Researcher: The target is a Bet v I/Major latex protein domain-containing protein from Malvoideae, possibly just one domain of it, and the binder is a 77-residue minibinder.

Target sequence: MGVVTYNYDSTSPVAPARLFKAFVLEADKVWPIAAPHAIQSIEVEANPVPGSIVKINFVEGLPFQYMKHQIGGHDENKFSYSYSLIEGGPLGDKLEKINYENKFEAAVGGGSVCKSSMKFYTFGDYVITEDEIKALIKGSEGVYKAIEAYLLANPDACN

Starting design: MEFSKVLEMFIFVQELLKELKENSDNPELVEELKKEHKEISRALAMNFDDEKALEKIYERLKKLAERVEEELEEAEQ

Predicted complex (target, then binder):
Amino acid sequence: MGVVTYNYDSTSPVAPARLFKAFVLEADKVWPIAAPHAIQSIEVEANPVPGSIVKINFVEGLPFQYMKHQIGGHDENKFSYSYSLIEGGPLGDKLEKINYENKFEAAVGGGSVCKSSMKFYTFGDYVITEDEIKALIKGSEGVYKAIEAYLLANPDACN
Amino acid sequence: MEFSKVLEMFIFVQELLKELKENSDNPELVEELKKEHKEISRALAMNFDDEKALEKIYERLKKLAERVEEELEEAEQ
Repeated sequence: MGVVTYNYDSTSPVAPARLFKAFVLEADKVWPIAAPHAIQSIEVEANPVPGSIVKINFVEGLPFQYMKHQIGGHDENKFSYSYSLIEGGPLGDKLEKINYENKFEAAVGGGSVCKSSMKFYTFGDYVITEDEIKALIKGSEGVYKAIEAYLLANPDACN
Repeated sequence: MEFSKVLEMFIFVQELLKELKENSDNPELVEELKKEHKEISRALAMNFDDEKALEKIYERLKKLAERVEEELEEAEQ
């Protein structure tokens, strides 16, 4: 079992608190509305806690049918959260899980810097490459851009 | 073409299709139009960062919107 860590920053014109609400606190409501071309539904218990499972169901015909995230935790004051991809999506038979730690910080001049840390846990002697990691990040970027567009078009959402 | 503009059009057609479903007495046609919208959904998901593909997707959405709007007008008669 190997572990590869990859850190990635991105920016958004949307304020950190709004991003945090959309991605963490209100994700099950927001994602299907904001990205209906990709996200069919999100299944999660009311008032999820560390260890709770979030199942993301994709629109039929996409490369992945679903993903299961296990919630790690969050900090509403720092706009930070963690979770693990434990089933489905890009895991296949070569990746055991991916651990995510994300934070939204206020950017100088407005909006947010989104800091992401990913830990890839692999089976056997497989070593995930930087190119493979970038492809995974690109796959999630479409949903991120859709949520961002939704928040920009709907000033009252997640406010 | 900007992804957000194409997505906005996609959602607009989605709302038109919901309205048509509520007002049409031709369920086979409604399902045909919804099938095209679903195929466009897949294309949009796979090509969100390809400007030329997005232009083609937007044109597909425009044609679909026009077709749905025609059917809505006929349903009002």

How does it sit?

Modeller: Every structure and outcome here is computed, with none measured in a laboratory. The binder's first two helices, and the loop after the second, face the target's loops around His37 and Leu62 and its helix from Ala135 to Ala149.

Researcher: The first candidate changes the binder's leucine 7 to glycine, phenylalanine 10 to methionine and arginine 42 to leucine. What do those residues touch?

Modeller: Leu7 meets target His37 and Ala146, and Phe10 meets Pro36 and His37. Arg42 hydrogen-bonds to the target's Glu60 backbone and lies against Gly61 and Leu62. Computed binding goes down sharply, with no reliable pose. Glycine may both strip away packing and loosen the first helix.

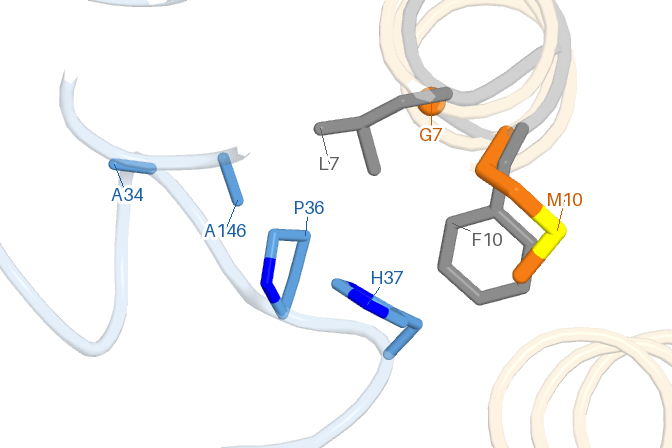
Leucine 7 to glycine and phenylalanine 10 to methionine, overlaid on the earlier pose, with old side chains gray, new ones orange and target Ala34, Pro36, His37 and Ala146 blue. The close-ups each come from a single predicted structure, whose polar contacts are dashed; the description keeps to bonds found in a majority of the models.

Researcher: What about phenylalanine 3 to aspartate, phenylalanine 10 to tyrosine and glutamine 14 to isoleucine?

Modeller: In this first helix, Phe3 rests on target Lys145 and Ala146, Phe10 on Pro36 and His37, and Gln14 on Pro36. The candidate scores far below the start, and its placement is uncertain. Aspartate probably replaces a greasy ring poorly, though the edits cannot be separated.

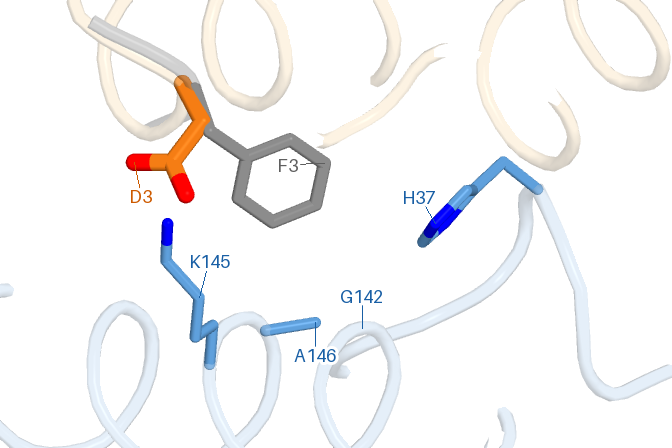
Phenylalanine 3 to aspartate, overlaid on the earlier pose near target Lys145 and Ala146.

Researcher: And valine 6 to alanine, lysine 38 to glycine and alanine 45 to asparagine?

Modeller: Val6 has no steady partner. In the second helix, Lys38 forms a salt bridge with target Glu60, and Ala45 touches Leu62. The combination is predicted to improve binding and becomes the template, the design that subsequent edits build on.

Asn45 hydrogen-bonds to target His37 and the backbone of Gly139 and Val143, and packs against His37 and Gly142. Binder Met46 shifts from target Pro63 to Lys138 and Gly139, while Gly38 only grazes Glu60 and Gly61. An amide linking the target's loop and helix plausibly outweighs the lost salt bridge, but Asn45 is not tested alone.

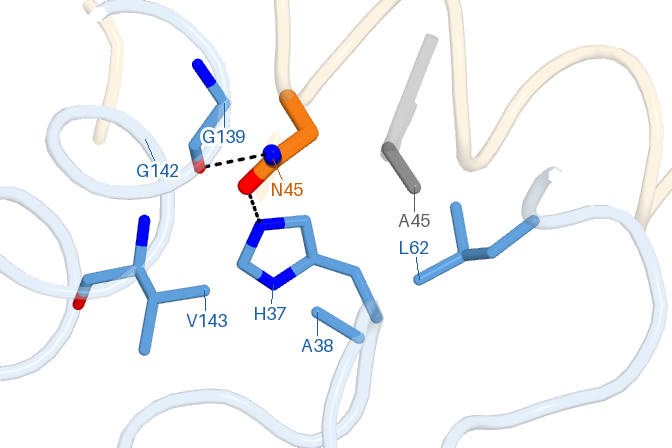
Alanine 45 to asparagine among target His37, Gly139, Gly142 and Val143.

Researcher: From that template, how do phenylalanine 3 to valine, isoleucine 11 to lysine and serine 41 to threonine fare?

Modeller: Phe3 covers target Lys145 and Ala146, Ile11 touches Pro36, and Ser41 hydrogen-bonds to the His37 backbone. The modelled interaction gets much weaker, without a dependable pose. Shrinking one hydrophobic residue and charging another may undermine the first helix's packing.

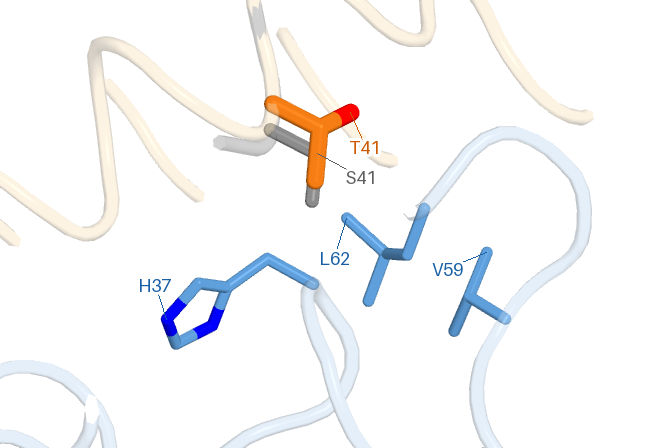
Serine 41 to threonine beside target His37, Val59 and Leu62.

Researcher: Take phenylalanine 10 to methionine, isoleucine 11 to valine and arginine 42 to lysine.

Modeller: Phe10 now touches target His37, Ile11 touches Pro36, and Arg42 lies on Leu62 and Pro63. Computed binding falls steeply. Met10 and Val11 keep those partners, but Lys42 retains only Pro63, and binder Leu44 loses target His37. Packing may be thinner, though such modest changes hardly explain so large a drop.

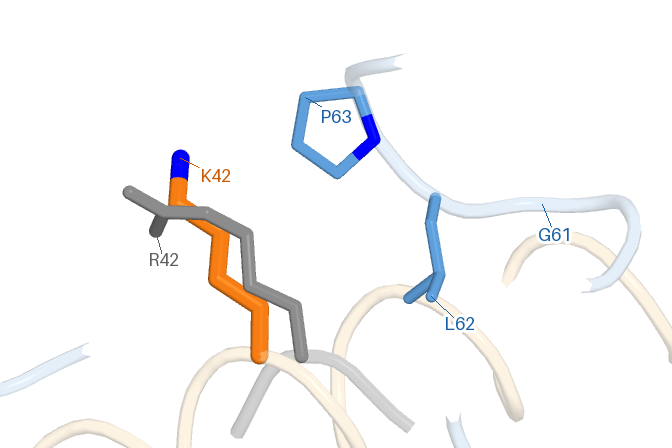
Arginine 42 to lysine near target Gly61, Leu62 and Pro63.

Researcher: What does glutamate 73 to lysine do?

Modeller: Glu73, in the third helix, has no stable target contact. Predicted binding is essentially unchanged, so the template stays. Lys73 finds no partner either, which probably explains why reversing the charge matters so little.

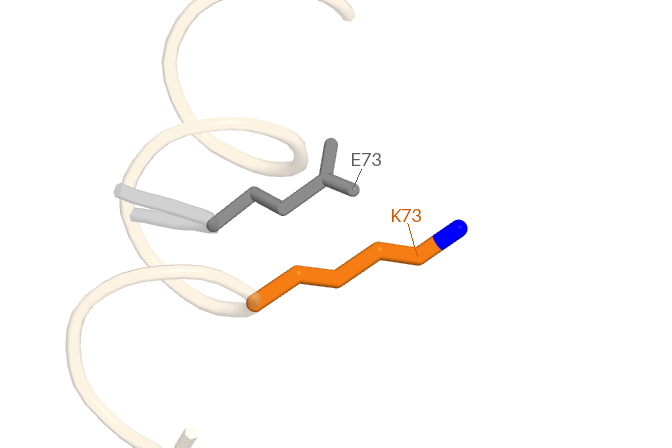
Glutamate 73 to lysine, with no target residue close enough to draw.

Researcher: How about phenylalanine 3 to tyrosine, phenylalanine 10 to isoleucine and leucine 44 to asparagine?

Modeller: Phe3 sits on target Lys145 and Ala146, while Phe10 and Leu44 flank His37. These edits are predicted to impair binding severely, leaving the pose unresolved. Reshaping the packing around that histidine could be responsible.

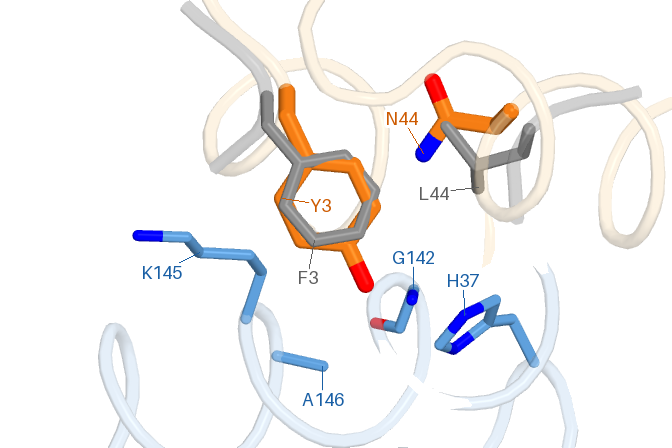
Phenylalanine 3 to tyrosine and leucine 44 to asparagine, overlaid on the earlier pose near target His37, Lys145 and Ala146.

Researcher: And phenylalanine 10 to glutamine by itself?

Modeller: The ring leans on target His37. This candidate scores about level with the template and is not carried forward. Gln10 still meets His37, although binder Ser41 and Leu44 lose their contacts with it. Apparently position 10 can do without an aromatic ring.

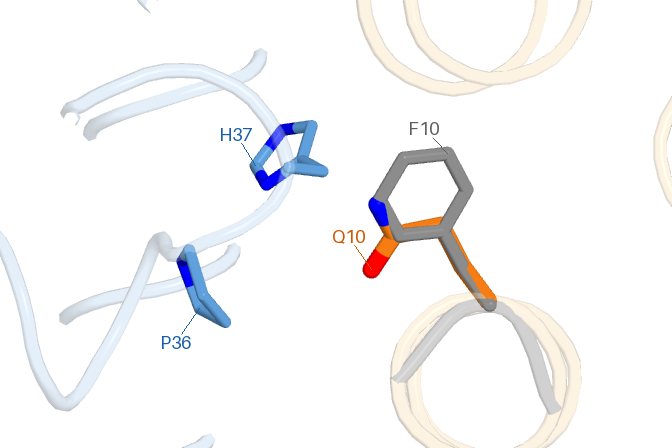
Phenylalanine 10 to glutamine beside target Pro36 and His37.

Researcher: Consider phenylalanine 3 to lysine, methionine 46 to tryptophan and phenylalanine 48 to aspartate.

Modeller: All face the target's helix: Phe3 at Lys145 and Ala146, Met46 at Lys138 and Gly139, and Phe48, from the binder's loop, across Lys138, Glu141, Gly142 and Lys145. The modelled interaction weakens greatly, and no pose is trustworthy. Glycine leaves a shallow surface that a ring can cover, so swapping rings for charges is a likely cause.

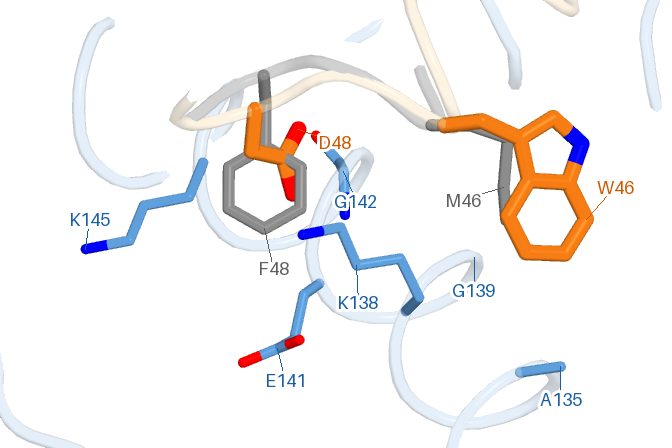
Methionine 46 to tryptophan and phenylalanine 48 to aspartate, overlaid on the earlier pose near target Lys138, Gly139 and Gly142.

Researcher: What happens with phenylalanine 10 to valine, phenylalanine 48 to glutamate and aspartate 49 to glycine?

Modeller: Phe10 contacts target His37, Phe48 spans the patch around Gly142, and Asp49 forms a salt bridge with Lys138. The candidate scores well below the template, with doubtful docking. The binder's loop gives up both its ring and its salt bridge, which may cost it an anchor.

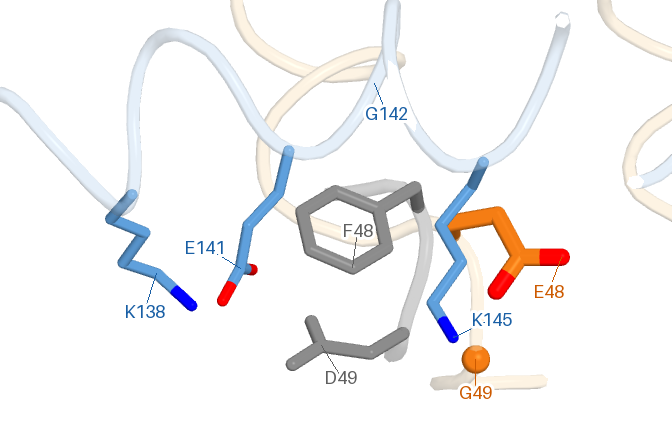
Phenylalanine 48 to glutamate and aspartate 49 to glycine near target Lys138, Glu141, Gly142 and Lys145.

Researcher: Then phenylalanine 3 to aspartate, glutamine 14 to tryptophan and asparagine 45 to serine?

Modeller: Phe3 lies on target Lys145 and Ala146, Gln14 brushes Pro36, and Asn45 bonds to His37, Gly139 and Val143. Computed binding drops heavily, and no clear pose emerges. Serine may be too short to bridge those partners, but losing Phe3 could matter as much.

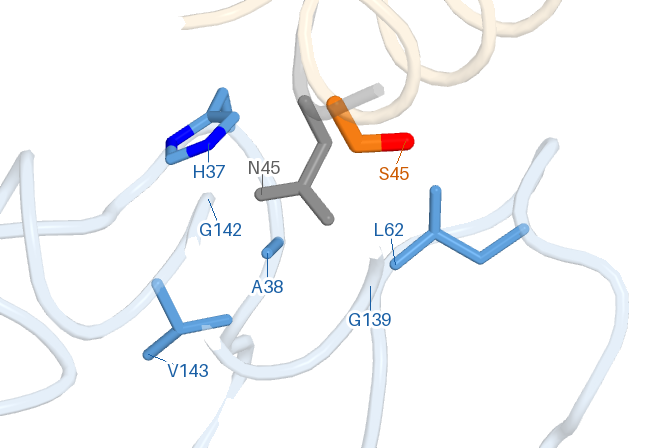
Asparagine 45 to serine, overlaid on the earlier pose among target His37, Gly139 and Val143.

Researcher: What about phenylalanine 10 to tyrosine alone?

Modeller: Phe10's partner is target His37. The modelled interaction gets stronger, and Tyr10 joins the template. It still packs against His37, while binder Arg42 loses target Leu62. No new hydrogen bond appears, so the contacts leave the gain unexplained. This edit also featured in an earlier, much lower-scoring candidate, showing how companion edits can mask a useful one.

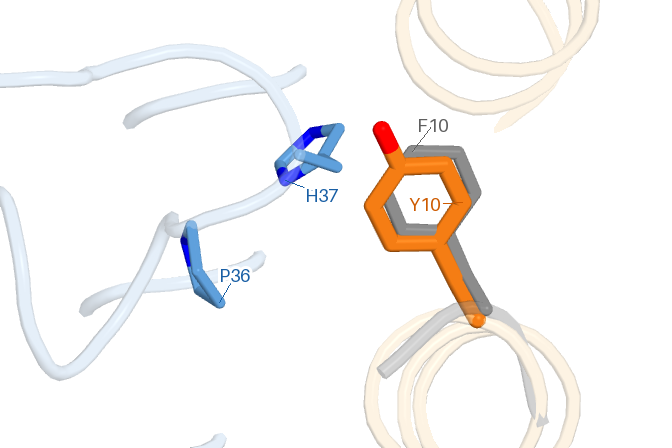
Phenylalanine 10 to tyrosine beside target Pro36 and His37.

Researcher: From there, how do tyrosine 10 to serine, glycine 38 to threonine and serine 41 to valine compare?

Modeller: Tyr10 meets target His37, Gly38 skims Glu60 and Gly61, and Ser41 bonds to the His37 backbone. The set is predicted to impair binding greatly, with no settled pose. Ser10 may fall short of the histidine, and the branched replacements may crowd the target's loops.

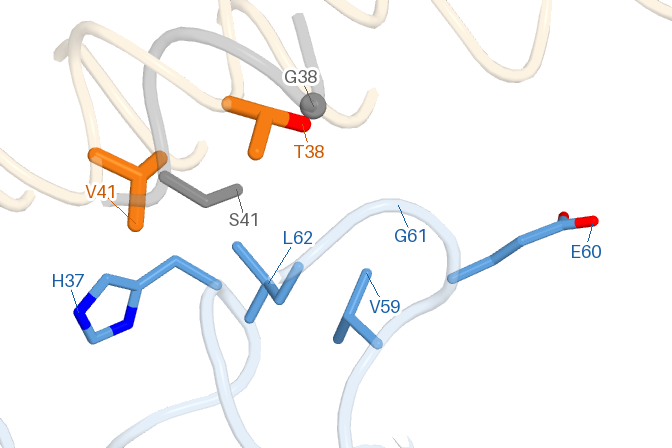
Serine 41 to valine and glycine 38 to threonine near target His37, Glu60 and Gly61.

Researcher: And phenylalanine 3 to tyrosine, serine 41 to asparagine and phenylalanine 48 to tyrosine?

Modeller: Both rings rest on the target's helix, sharing Lys145, and Ser41 bonds to the His37 backbone. Computed binding goes far down, and the pose is unreliable. The added hydroxyls might lack partners, or Asn41 might need too much room.

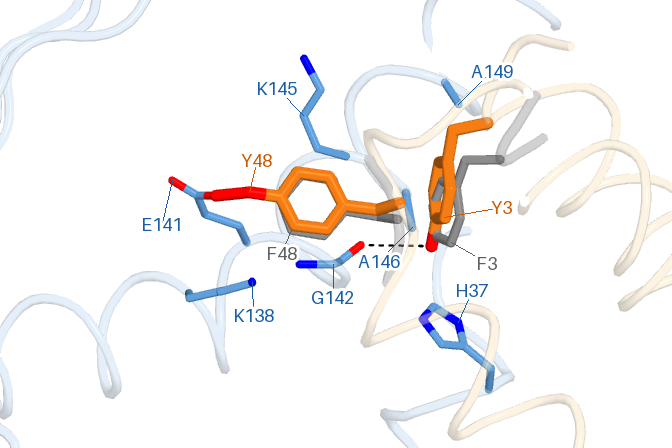
Phenylalanines 3 and 48 to tyrosine near target Gly142, Lys145 and Ala146.

Researcher: Take phenylalanine 3 to tryptophan, leucine 44 to lysine and phenylalanine 48 to tyrosine.

Modeller: The rings cover the target's helix around Gly142 and Ala146, and Leu44 touches His37. This scores far below the template and has no convincing placement. Larger rings may fit badly, or lysine may bury an unpaired charge.

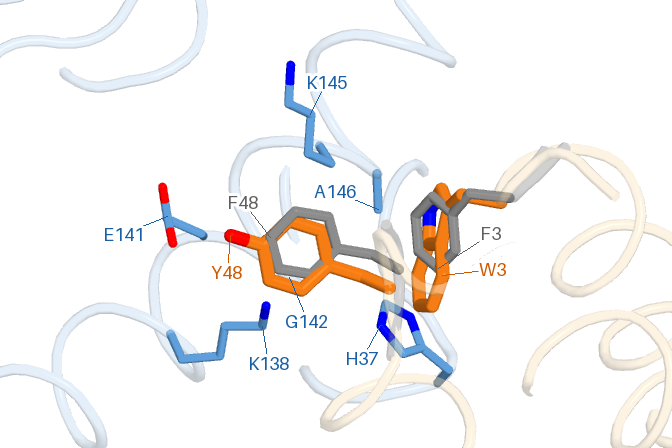
Phenylalanine 48 to tyrosine and phenylalanine 3 to tryptophan, overlaid on the earlier pose near target Gly142, Lys145 and Ala146.

Researcher: What of glutamine 14 to asparagine, methionine 46 to asparagine and aspartate 49 to glycine?

Modeller: Gln14 lightly touches target Pro36, Met46 lies on Lys138 and Gly139, and Asp49 pairs with Lys138. The modelled interaction becomes far weaker, its geometry uncertain. Removing both packing and charge pairing at that lysine is a plausible cause.

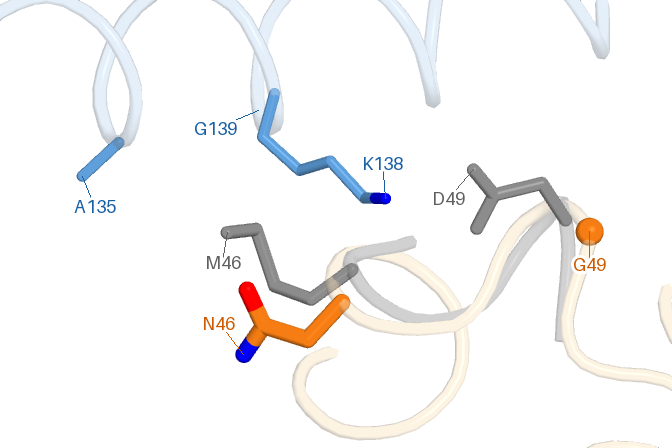
Methionine 46 to asparagine and aspartate 49 to glycine, overlaid on the earlier pose near target Lys138 and Gly139.

Researcher: How about phenylalanine 3 to tyrosine, serine 4 to glutamate and phenylalanine 48 to aspartate?

Modeller: Phe3 contacts target Lys145 and Ala146, Ser4 just reaches Ala149, and Phe48 covers the Gly142 patch. Computed binding plunges, without a credible pose. Despite the target's nearby lysines, acidic groups seem not to make up for the lost ring.

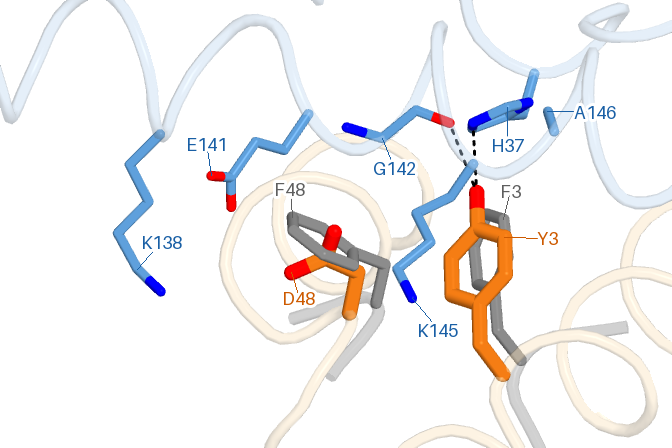
Phenylalanine 48 to aspartate and phenylalanine 3 to tyrosine near target Lys138, Glu141, Gly142 and Lys145.

Researcher: And leucine 33 to alanine, lysine 34 to arginine and methionine 46 to tyrosine?

Modeller: In the second helix, Leu33 and Lys34 lack steady partners, while Met46 touches target Lys138 and Gly139. The candidate scores above the template and replaces it. Arg34 forms a salt bridge with target Glu60, Tyr46 adds Pro63 to the methionine's partners, and binder Asn45 gains Leu62. Ala33 makes no lasting contact. Arginine's reach and tyrosine's broad ring may both help, but neither is isolated.

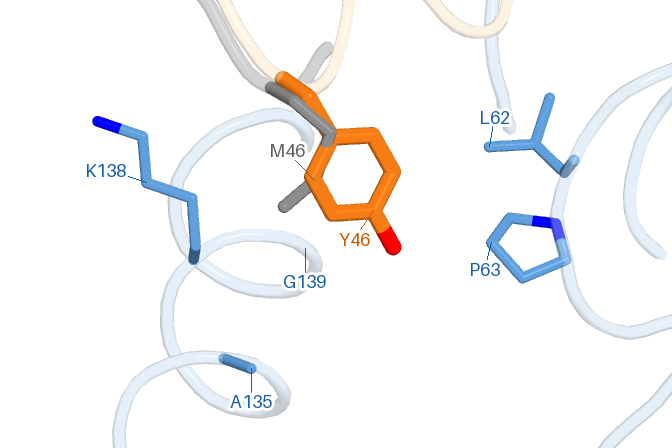
Methionine 46 to tyrosine among target Pro63, Lys138 and Gly139.

Researcher: Which design is best overall?

Modeller: That last one, which scores far above the start and has a confidently predicted interface. It carries Ala6, Tyr10, Ala33, Arg34, Gly38, Asn45 and Tyr46.

Final design: MEFSKALEMYIFVQELLKELKENSDNPELVEEARKEHGEISRALNYNFDDEKALEKIYERLKKLAERVEEELEEAEQ

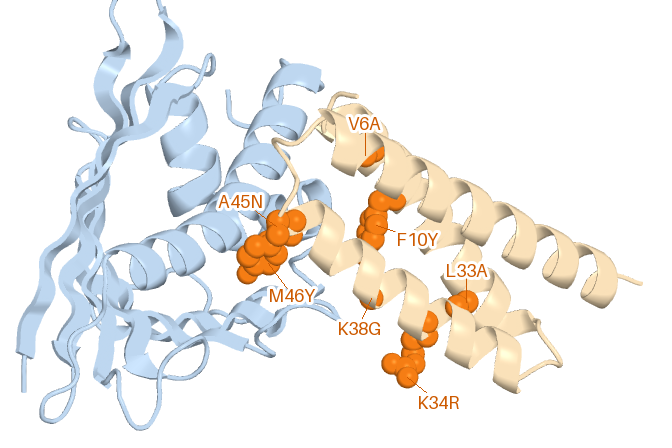
The final complex, with the target pale blue, the binder pale orange and side chains that differ from the start as orange spheres.

Researcher: What does this target want from a binder?

Modeller: The predictions favor hydrophobic cover on its helix, from binder Phe3 at Lys145 and Ala146 and Phe48 over Gly142, with Tyr46 bridging to the Pro63 loop. They favor surrounding target His37 with binder Leu7, Tyr10 and Leu44, while Ile11 packs on target Pro36 and Gln14 hydrogen-bonds to its backbone. At binder position 45, an amide links target His37 to the helix backbone. Binder Arg42 lies along target Gly61 and Pro63, and salt bridges join binder Arg34 to target Glu60 and binder Asp49 to target Lys138.

The predictions disfavor candidates that replace Phe3 or Phe48, even with other aromatics, enlarge Ser41, make position 44 polar or remove Asp49. Those warnings all come from combined edits, and among the gains only Tyr10 is shown to help predicted binding on its own.